Student: A phenylalanine in a loop of this target, an mRNA interferase from Lactobacillaceae, sits against a cluster of aromatic side chains from a nanobody.

The target is: MQLHQGDIITVNFKDTEGHEQRGQRPALVVSDDHYNRFTRTVKVVAITSHGTDFPLHVVLPAGLQTFGQVLTEQERSIDPQAREVEFIERCPQEVLDKVLDLVTASY

The starting nanobody, our first parent, is: QVQLAESGGGLVQAGGSLRLSCAASGRTSSLLFMGWFRQAPGKERDFVAGILIKSGRTYYADSVKGRFTITRDNYKNTLYLQMDSLKPEDTAVYYCKGIRWDYELGRTKDVWGQGTLVTVSS

Co-folded model of the target and the binder:
């Protein structure tokens, strides 16, 4: 039940606009474990199979259960106890490092 | 909220130059990213150039590297795109995009300008 940085999860996204996807969708936890424990929230970035060429996107490697691109610019803060959340898999560290570089460069 | 207003589009001959501006107003401290996209008739809206506001990192599409330069005036909250060595294939409506953090929703949100037309004649 405790989520960790680098977890790929499904989250129900109910508050969507425009090109954003609704429903139970994959996301990557980017907030560190210290933050997650203290705030009881996590920050996630969306994952989509419909991504376009854009420098803030990171393509997931073959061989994962999750397909597509990590959208590092589409970040949300979520309360995992207030939403339907399921763990899928761990993001490979080299992919996670690329994502975190882009996320941290935005702040 | 953040509002974006583009200006500087027009008609120019191939080889010429134009400078686009995108003025941001409102809660501009919430901006994380500003950039330019373009859409030619019958085509998708494609990334051109962008900047991460806090770090200052810049990004360019391969098709414009070496010809276009993105800069930002932090005091005026204005994004500029200097377009040099223009080609007819650069003809498009150019849109300014911002990505902001929305504190009420706890998420990032996109904001778009209305677009400015650039026409490059041969």
């Amino acid at each position: 039940m405790q989520l960790h940085q680098g977890d790929i999860i499904t989250v129900n996204f109910k508050d969507t606009e425009g090109h954003e996807q609704r429903g139970q969708r994959p996301a990557l936890v980017v907030s560190d474990d210290h933050y997650n424990r203290f705030t009881r929230t996590v920050k996630v970035v969306a994952i989509t199979s419909h991504g376009t060429d854009f420098p803030l996107h990171v393509v997931l490697p073959a061989g994962l259960q999750t397909f597509g691109q990590v959208l590092t610019e589409q970040e949300r803060s979520i309360d995992p106890q207030a939403r339907e959340v399921e763990f899928i898999e761990r993001c490979p560290q080299e992919v996670l490092d690329k994502v975190l570089d882009l996320v941290t460069a935005s702040y | 909220q953040v509002q974006l207003a583009e200006s500087g589009g027009g008609l120019v001959q191939a080889g010429g130059s134009l400078r686009l501006s995108c003025a941001a107003s409102g809660r501009t401290s919430s901006l994380l990213f500003m950039g330019w996209f373009r859409q030619a008739p019958g085509k998708e809206r494609d990334f051109v150039a962008g900047i991460l506001i806090k770090s200052g990192r810049t990004y360019y599409a391969d098709s414009v590297k070496g010809r276009f330069t993105i800069t930002r005036d932090n005091y005026k909250n204005t994004l500029y795109l200097q377009m040099d060595s223009l080609k007819p294939e650069d003809t498009a409506v150019y849109y300014c995009k911002g990505i902001r953090w929305d504190y009420e929703l706890g998420r990032t949100k996109d904001v778009w300008g209305q677009g400015t037309l650039v026409t490059v004649s041969s």

How do they meet?

Tutor: That residue is target F54, and it contacts binder F33, F37 and F47. The binder's CDR2 lies on the target helix carrying D101, A105 and S106, while CDR3 follows the target from E73 to S77. All the structures, and every verdict on whether a mutation strengthens, weakens or maintains binding, are computed rather than measured.

Student: What happens to the binder with Y59R and I99F?

Tutor: Y59 in CDR2 rests on target P55 and L56, and I99 in CDR3 on target E73. Predicted affinity decreases sharply. The mutant has no reliable placement, so its contacts are unknown. A charge beside a nonpolar patch or a bulky ring near E73 could each be responsible.

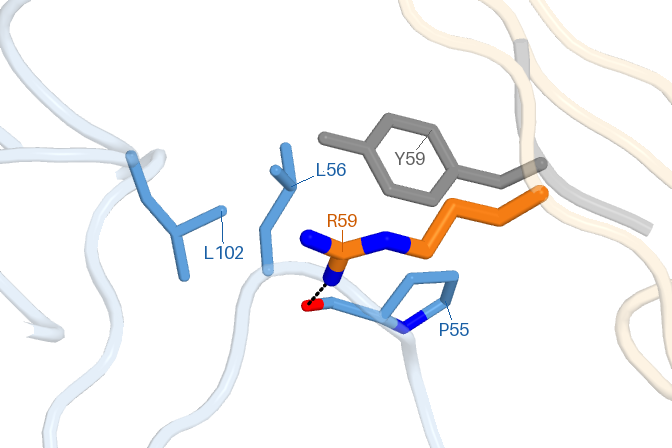
Y59R is shown with target P55, L56 and L102, with the old side chain gray, the new one orange and target residues blue. Only one of the repeated predictions is pictured each time, with dashes for its possible hydrogen bonds; the discussion ignores those that don't recur across predictions.

Student: What about L32Y with F33L?

Tutor: Both are in CDR1, where L32 touches target Y107 and F33 lies against target F54 and L56. Predicted binding is greatly reduced, and no trustworthy arrangement emerges. Losing the aromatic ring beside F54 is a plausible cause, though the tyrosine may contribute.

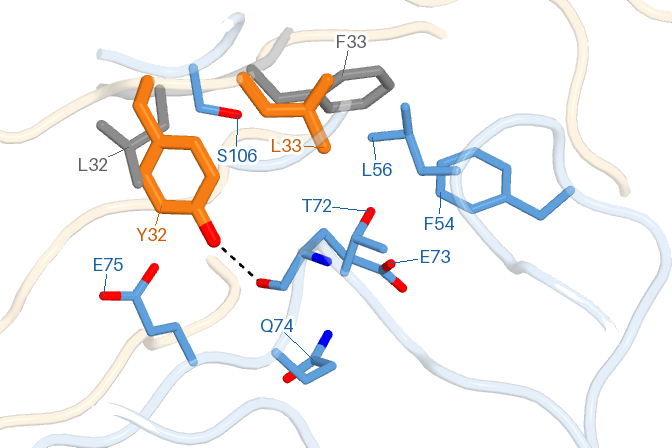
L32Y and F33L are shown amid target residues including F54, L56, E75 and S106.

Student: And L32R with T108D?

Tutor: Besides L32, the neighbour of target Y107, this changes T108 in CDR3, which sits against target E75 and hydrogen-bonds to the backbone of E73 and E75. The modelled interface deteriorates badly. R32 forms a salt bridge with E75 and touches target S106 and Y107. D108 keeps the bonds to E75 but loses the one to E73, and binder Y59 slips off target L56. Placing a carboxylate beside E75 probably adds repulsion, although this pair alone cannot assign blame.

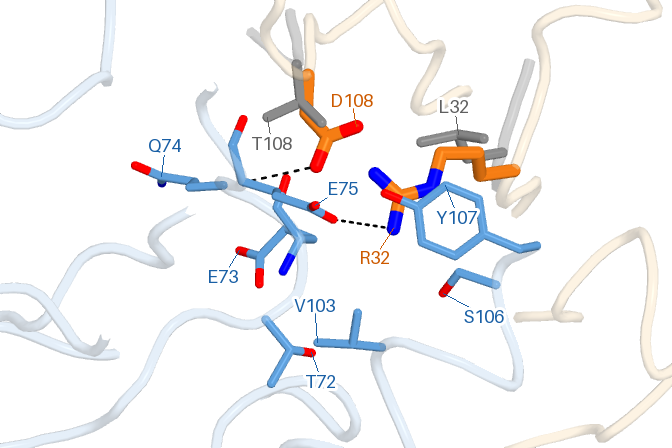
T108D and L32R appear with target residues including E73, E75, S106 and Y107.

Student: How do R100Y and R107M fare?

Tutor: In CDR3, R100 has no steady target contact. R107 hydrogen-bonds to the backbone of target D15 and pairs with target E20, but also lies against the positive target R76. Predicted affinity increases, and this mutant becomes the parent. M107 keeps only the packing on R76, Y100 makes no lasting contact, and binder K109 loses its salt bridge to target E17. Relief of repulsion near R76 may outweigh the lost polar contacts, but neither mutation is tested alone.

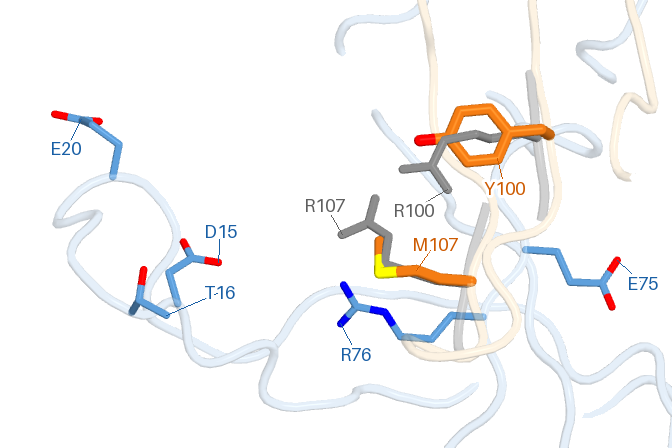
R107M and R100Y are shown with target D15, T16, E20, E75 and R76.

Student: What do L32P and S55T do?

Tutor: L32 contacts target Y107, while S55 in CDR2 nestles against target A105 and hydrogen-bonds to its backbone. Predicted binding is much reduced, with no dependable model of the complex. Proline might distort CDR1, or threonine's extra methyl might crowd the helix.

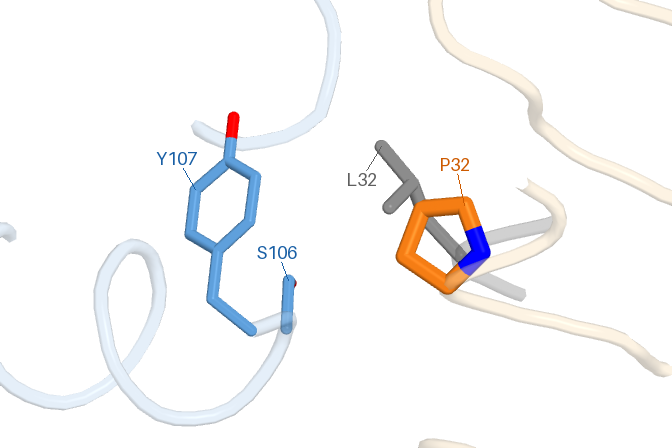
L32P is shown beside target S106 and Y107.

Student: Suppose the mutations are L32I and F33V?

Tutor: Again, L32 meets target Y107, and F33 meets target F54 and L56. There is a large decrease in predicted affinity, and the binder's position is uncertain. Both mutants that shrink F33 to an aliphatic residue fare poorly, suggesting that this patch favors a ring, though both also alter position 32.

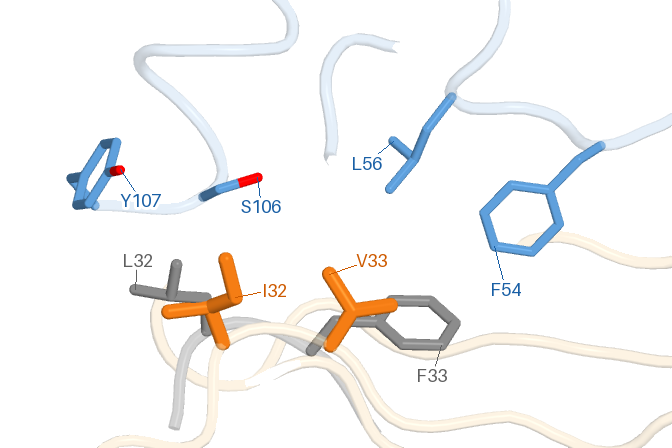
F33V and L32I appear with target F54, L56, S106 and Y107.

Student: What about G106H with T108Y?

Tutor: G106 in CDR3 makes a backbone-to-backbone hydrogen bond with target S77, and T108 bonds to the backbone of target E73 and E75. The modelled interface deteriorates severely, leaving no contacts that can be trusted. Backbone pairing needs a close approach, which large rings could obstruct.

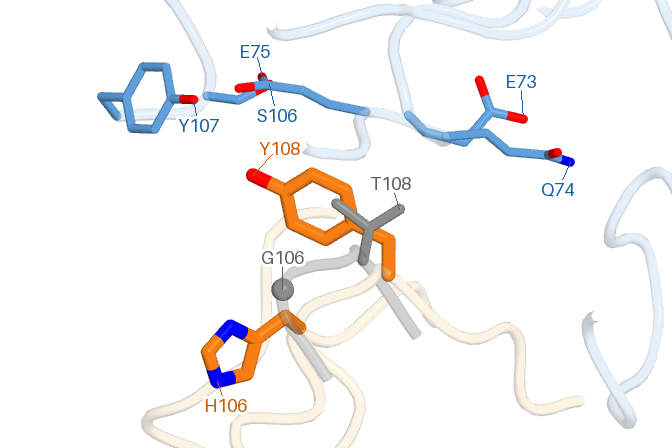
T108Y and G106H are shown with target residues including E73, Q74 and E75.

Student: And G106Q with T108V?

Tutor: The same bonds are involved, from G106 to target S77 and from T108 to target E73 and E75. Predicted binding is strongly reduced, and the mutant cannot be placed reliably. Valine has threonine's shape without its hydrogen-bonding hydroxyl, and glutamine lacks glycine's backbone freedom. Either difference could disturb the pairing.

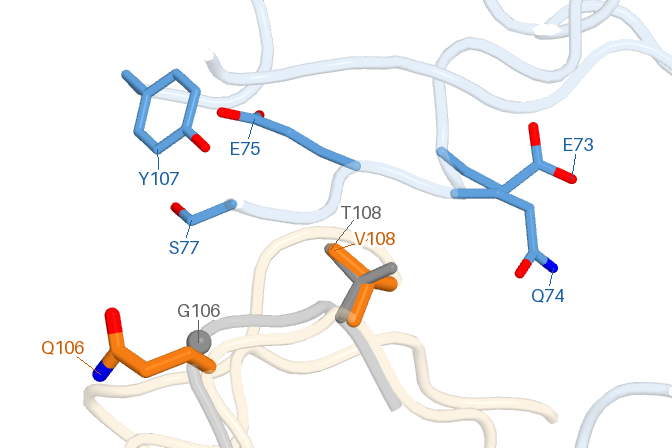
T108V and G106Q are shown with target residues including E73, E75 and S77.

Student: What comes of M34Q and Y103D?

Tutor: Neither M34 in CDR1 nor Y103 in CDR3 touches the target consistently. The modelled interface improves, so both mutations pass into the parent. The new residues make no steady contact either, so the contacts do not explain the gain.

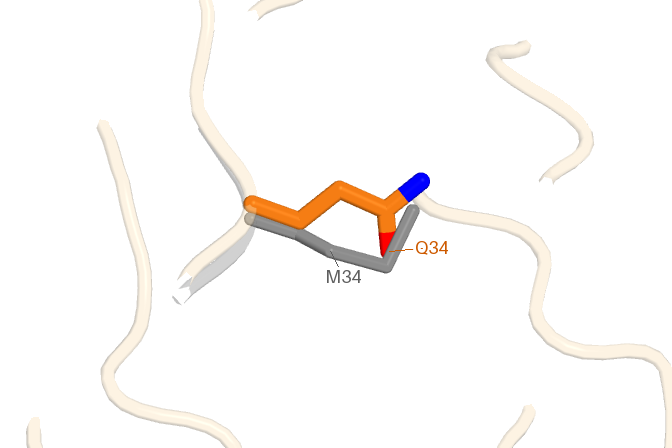
M34Q is shown with no target residue near enough to draw.

Student: What does R57F do?

Tutor: R57 in CDR2 forms a salt bridge with target D101 and leans on target A105. Predicted affinity decreases. F57 still reaches A105 but cannot pair with the aspartate, so the lost charge interaction is the likely cost.

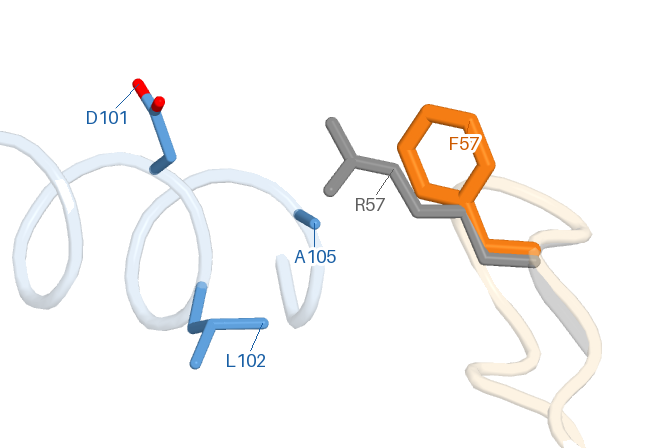
R57F is shown with target D101, L102 and A105.

Student: How about K54H with T108I?

Tutor: K54 in CDR2 lies over target S106 and Y107, and T108 holds the target backbone at E73 and E75. Predicted binding is reduced by a wide margin, without a credible bound arrangement. Isoleucine removes the hydroxyl and adds bulk, which may spoil the fit, but the histidine could matter too.

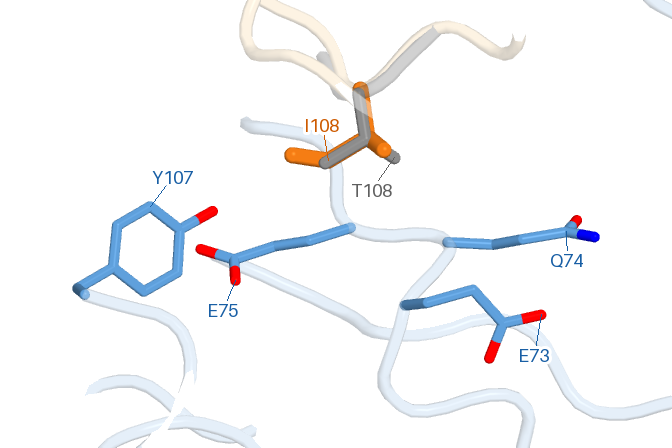
T108I, laid onto the parent's pose, is shown with target E73, Q74, E75 and Y107.

Student: And R57I with T108S?

Tutor: R57 contacts target D101 and A105, while T108 both bonds to the target backbone and rests against target E75. Predicted affinity decreases steeply. I57 loses the salt bridge and only grazes A105. S108 retains hydrogen bonds to target E73 and E75 but no longer packs against E75. Threonine's methyl may therefore matter as well as its hydroxyl, though the loss at position 57 clouds that inference.

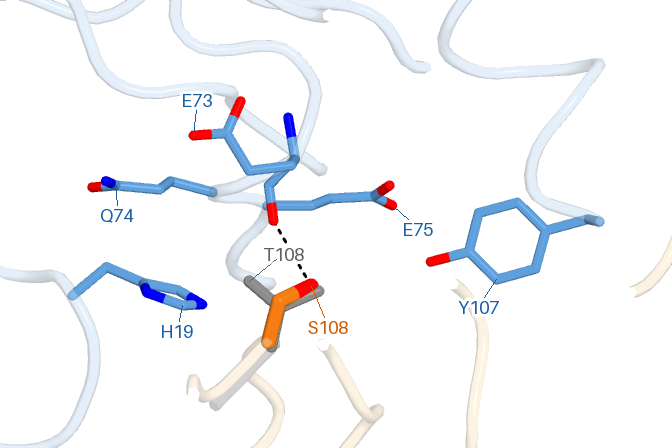
T108S appears with target residues including E73, Q74 and E75.

Student: What happens with I99T?

Tutor: I99 sits against target E73. The modelled interface deteriorates. The smaller, more polar T99 hardly reaches that glutamate, suggesting that nonpolar packing is useful here. Even a charged residue offers carbon atoms to rest on.

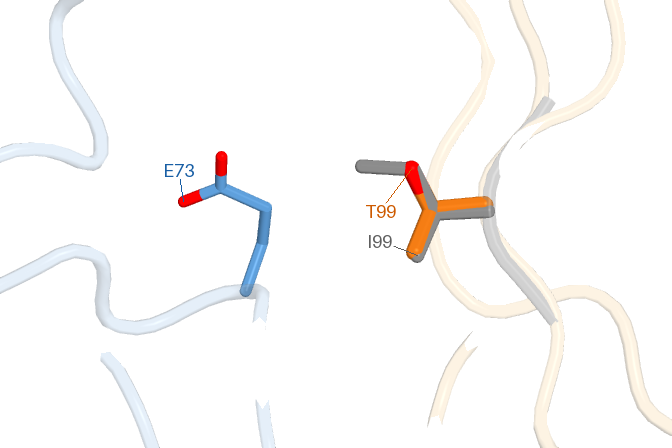
I99T is shown beside target E73.

Student: What about L32R by itself?

Tutor: L32 touches only target Y107. Predicted binding is improved, and R32 joins the parent. It keeps Y107, adds target S106 and forms a salt bridge with target E75. Elsewhere, binder D110 gains a hydrogen bond to target Q74, while binder K54 leaves S106. Arginine probably suits the spot because its long chain packs while its tip reaches the acid. This points to T108D as the trouble in the earlier pair, although the parent has since changed.

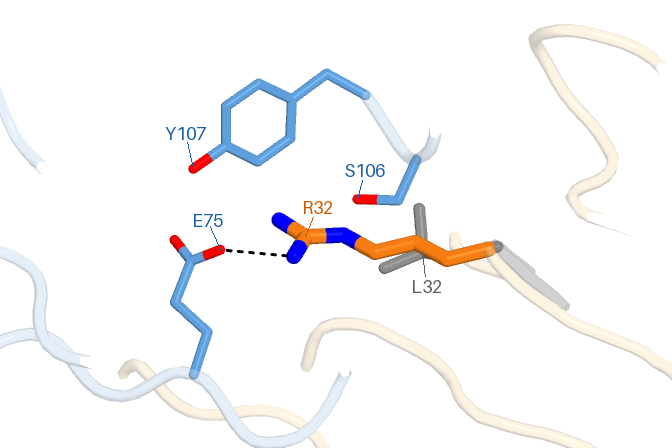
L32R is shown with target E75, S106 and Y107.

Student: How does Y59Q fare?

Tutor: Y59 covers target P55 and L56. Predicted affinity decreases. Q59 keeps P55 but loses L56, probably because a slim polar side chain cannot cover this nonpolar patch as a ring does.

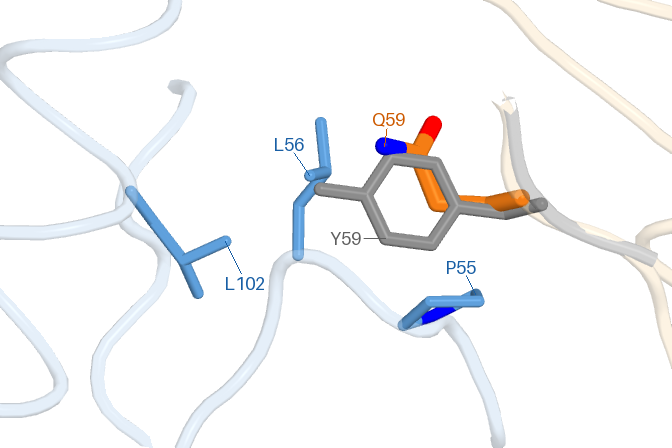
Y59Q is shown with target P55, L56 and L102.

Student: And F33W with T108N?

Tutor: F33 contacts target F54 and L56, and T108 engages target E73 and E75. The modelled interface deteriorates greatly. W33 keeps both partners. N108 still hydrogen-bonds to both of its partners, but its packing shifts from E75 to E73, and only its backbone now bonds to E75. Binder W101 gains contact with target R76, while binder Y59 loses L56 and binder D110 loses target Q74. Either larger side chain might be nudging the interface out of position, and neither is kept.

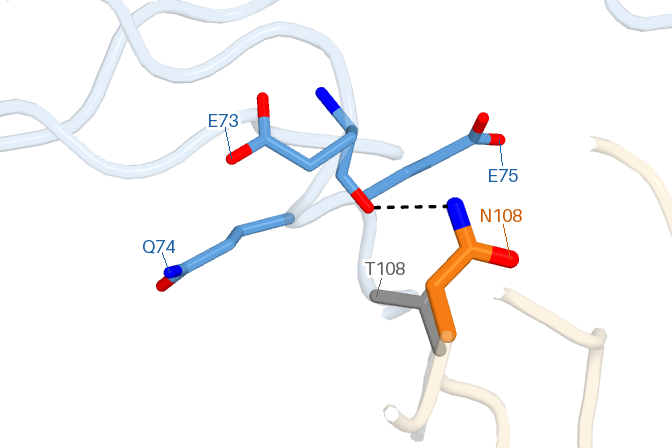
T108N is shown with target E73, Q74 and E75.

Student: Which design comes out best overall?

Tutor: The one carrying L32R, M34Q, R100Y, Y103D and R107M. Its predicted binding is greatly improved over the start, and its interface is modelled with confidence.

Its sequence is: QVQLAESGGGLVQAGGSLRLSCAASGRTSSLRFQGWFRQAPGKERDFVAGILIKSGRTYYADSVKGRFTITRDNYKNTLYLQMDSLKPEDTAVYYCKGIYWDDELGMTKDVWGQGTLVTVSS

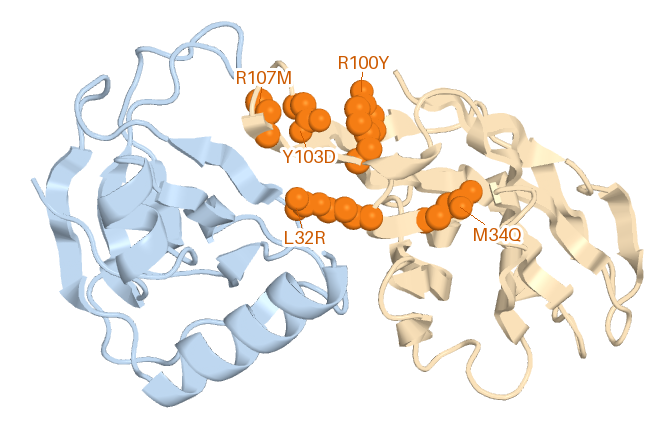
The whole final complex is shown with the target pale blue, the binder pale orange and the side chains that differ from the start as orange spheres.

Student: So what does this target want from a binder?

Tutor: The predictions favor aromatic cover for target F54, P55 and L56, supplied by binder F33, F37, F47 and Y59. They favor arginines at binder positions 32 and 57, paired with target E75 and D101, and a nonpolar I99 against target E73. Single mutations support the choices at 32, 57, 59 and 99. Binder L52, K54 and S55 complete the contact around target A105 to Y107.

Along the target strand, they favor keeping binder G106 and T108 for close backbone pairing. Every mutant that replaces T108 has much lower predicted affinity, though each carries a second mutation. Beside target R76, a neutral side chain such as binder M107 appears preferable to arginine, again on paired evidence. The things to avoid are like charges next to target E75 or R76, smaller or more polar residues on the nonpolar loop, and added bulk where the backbones meet.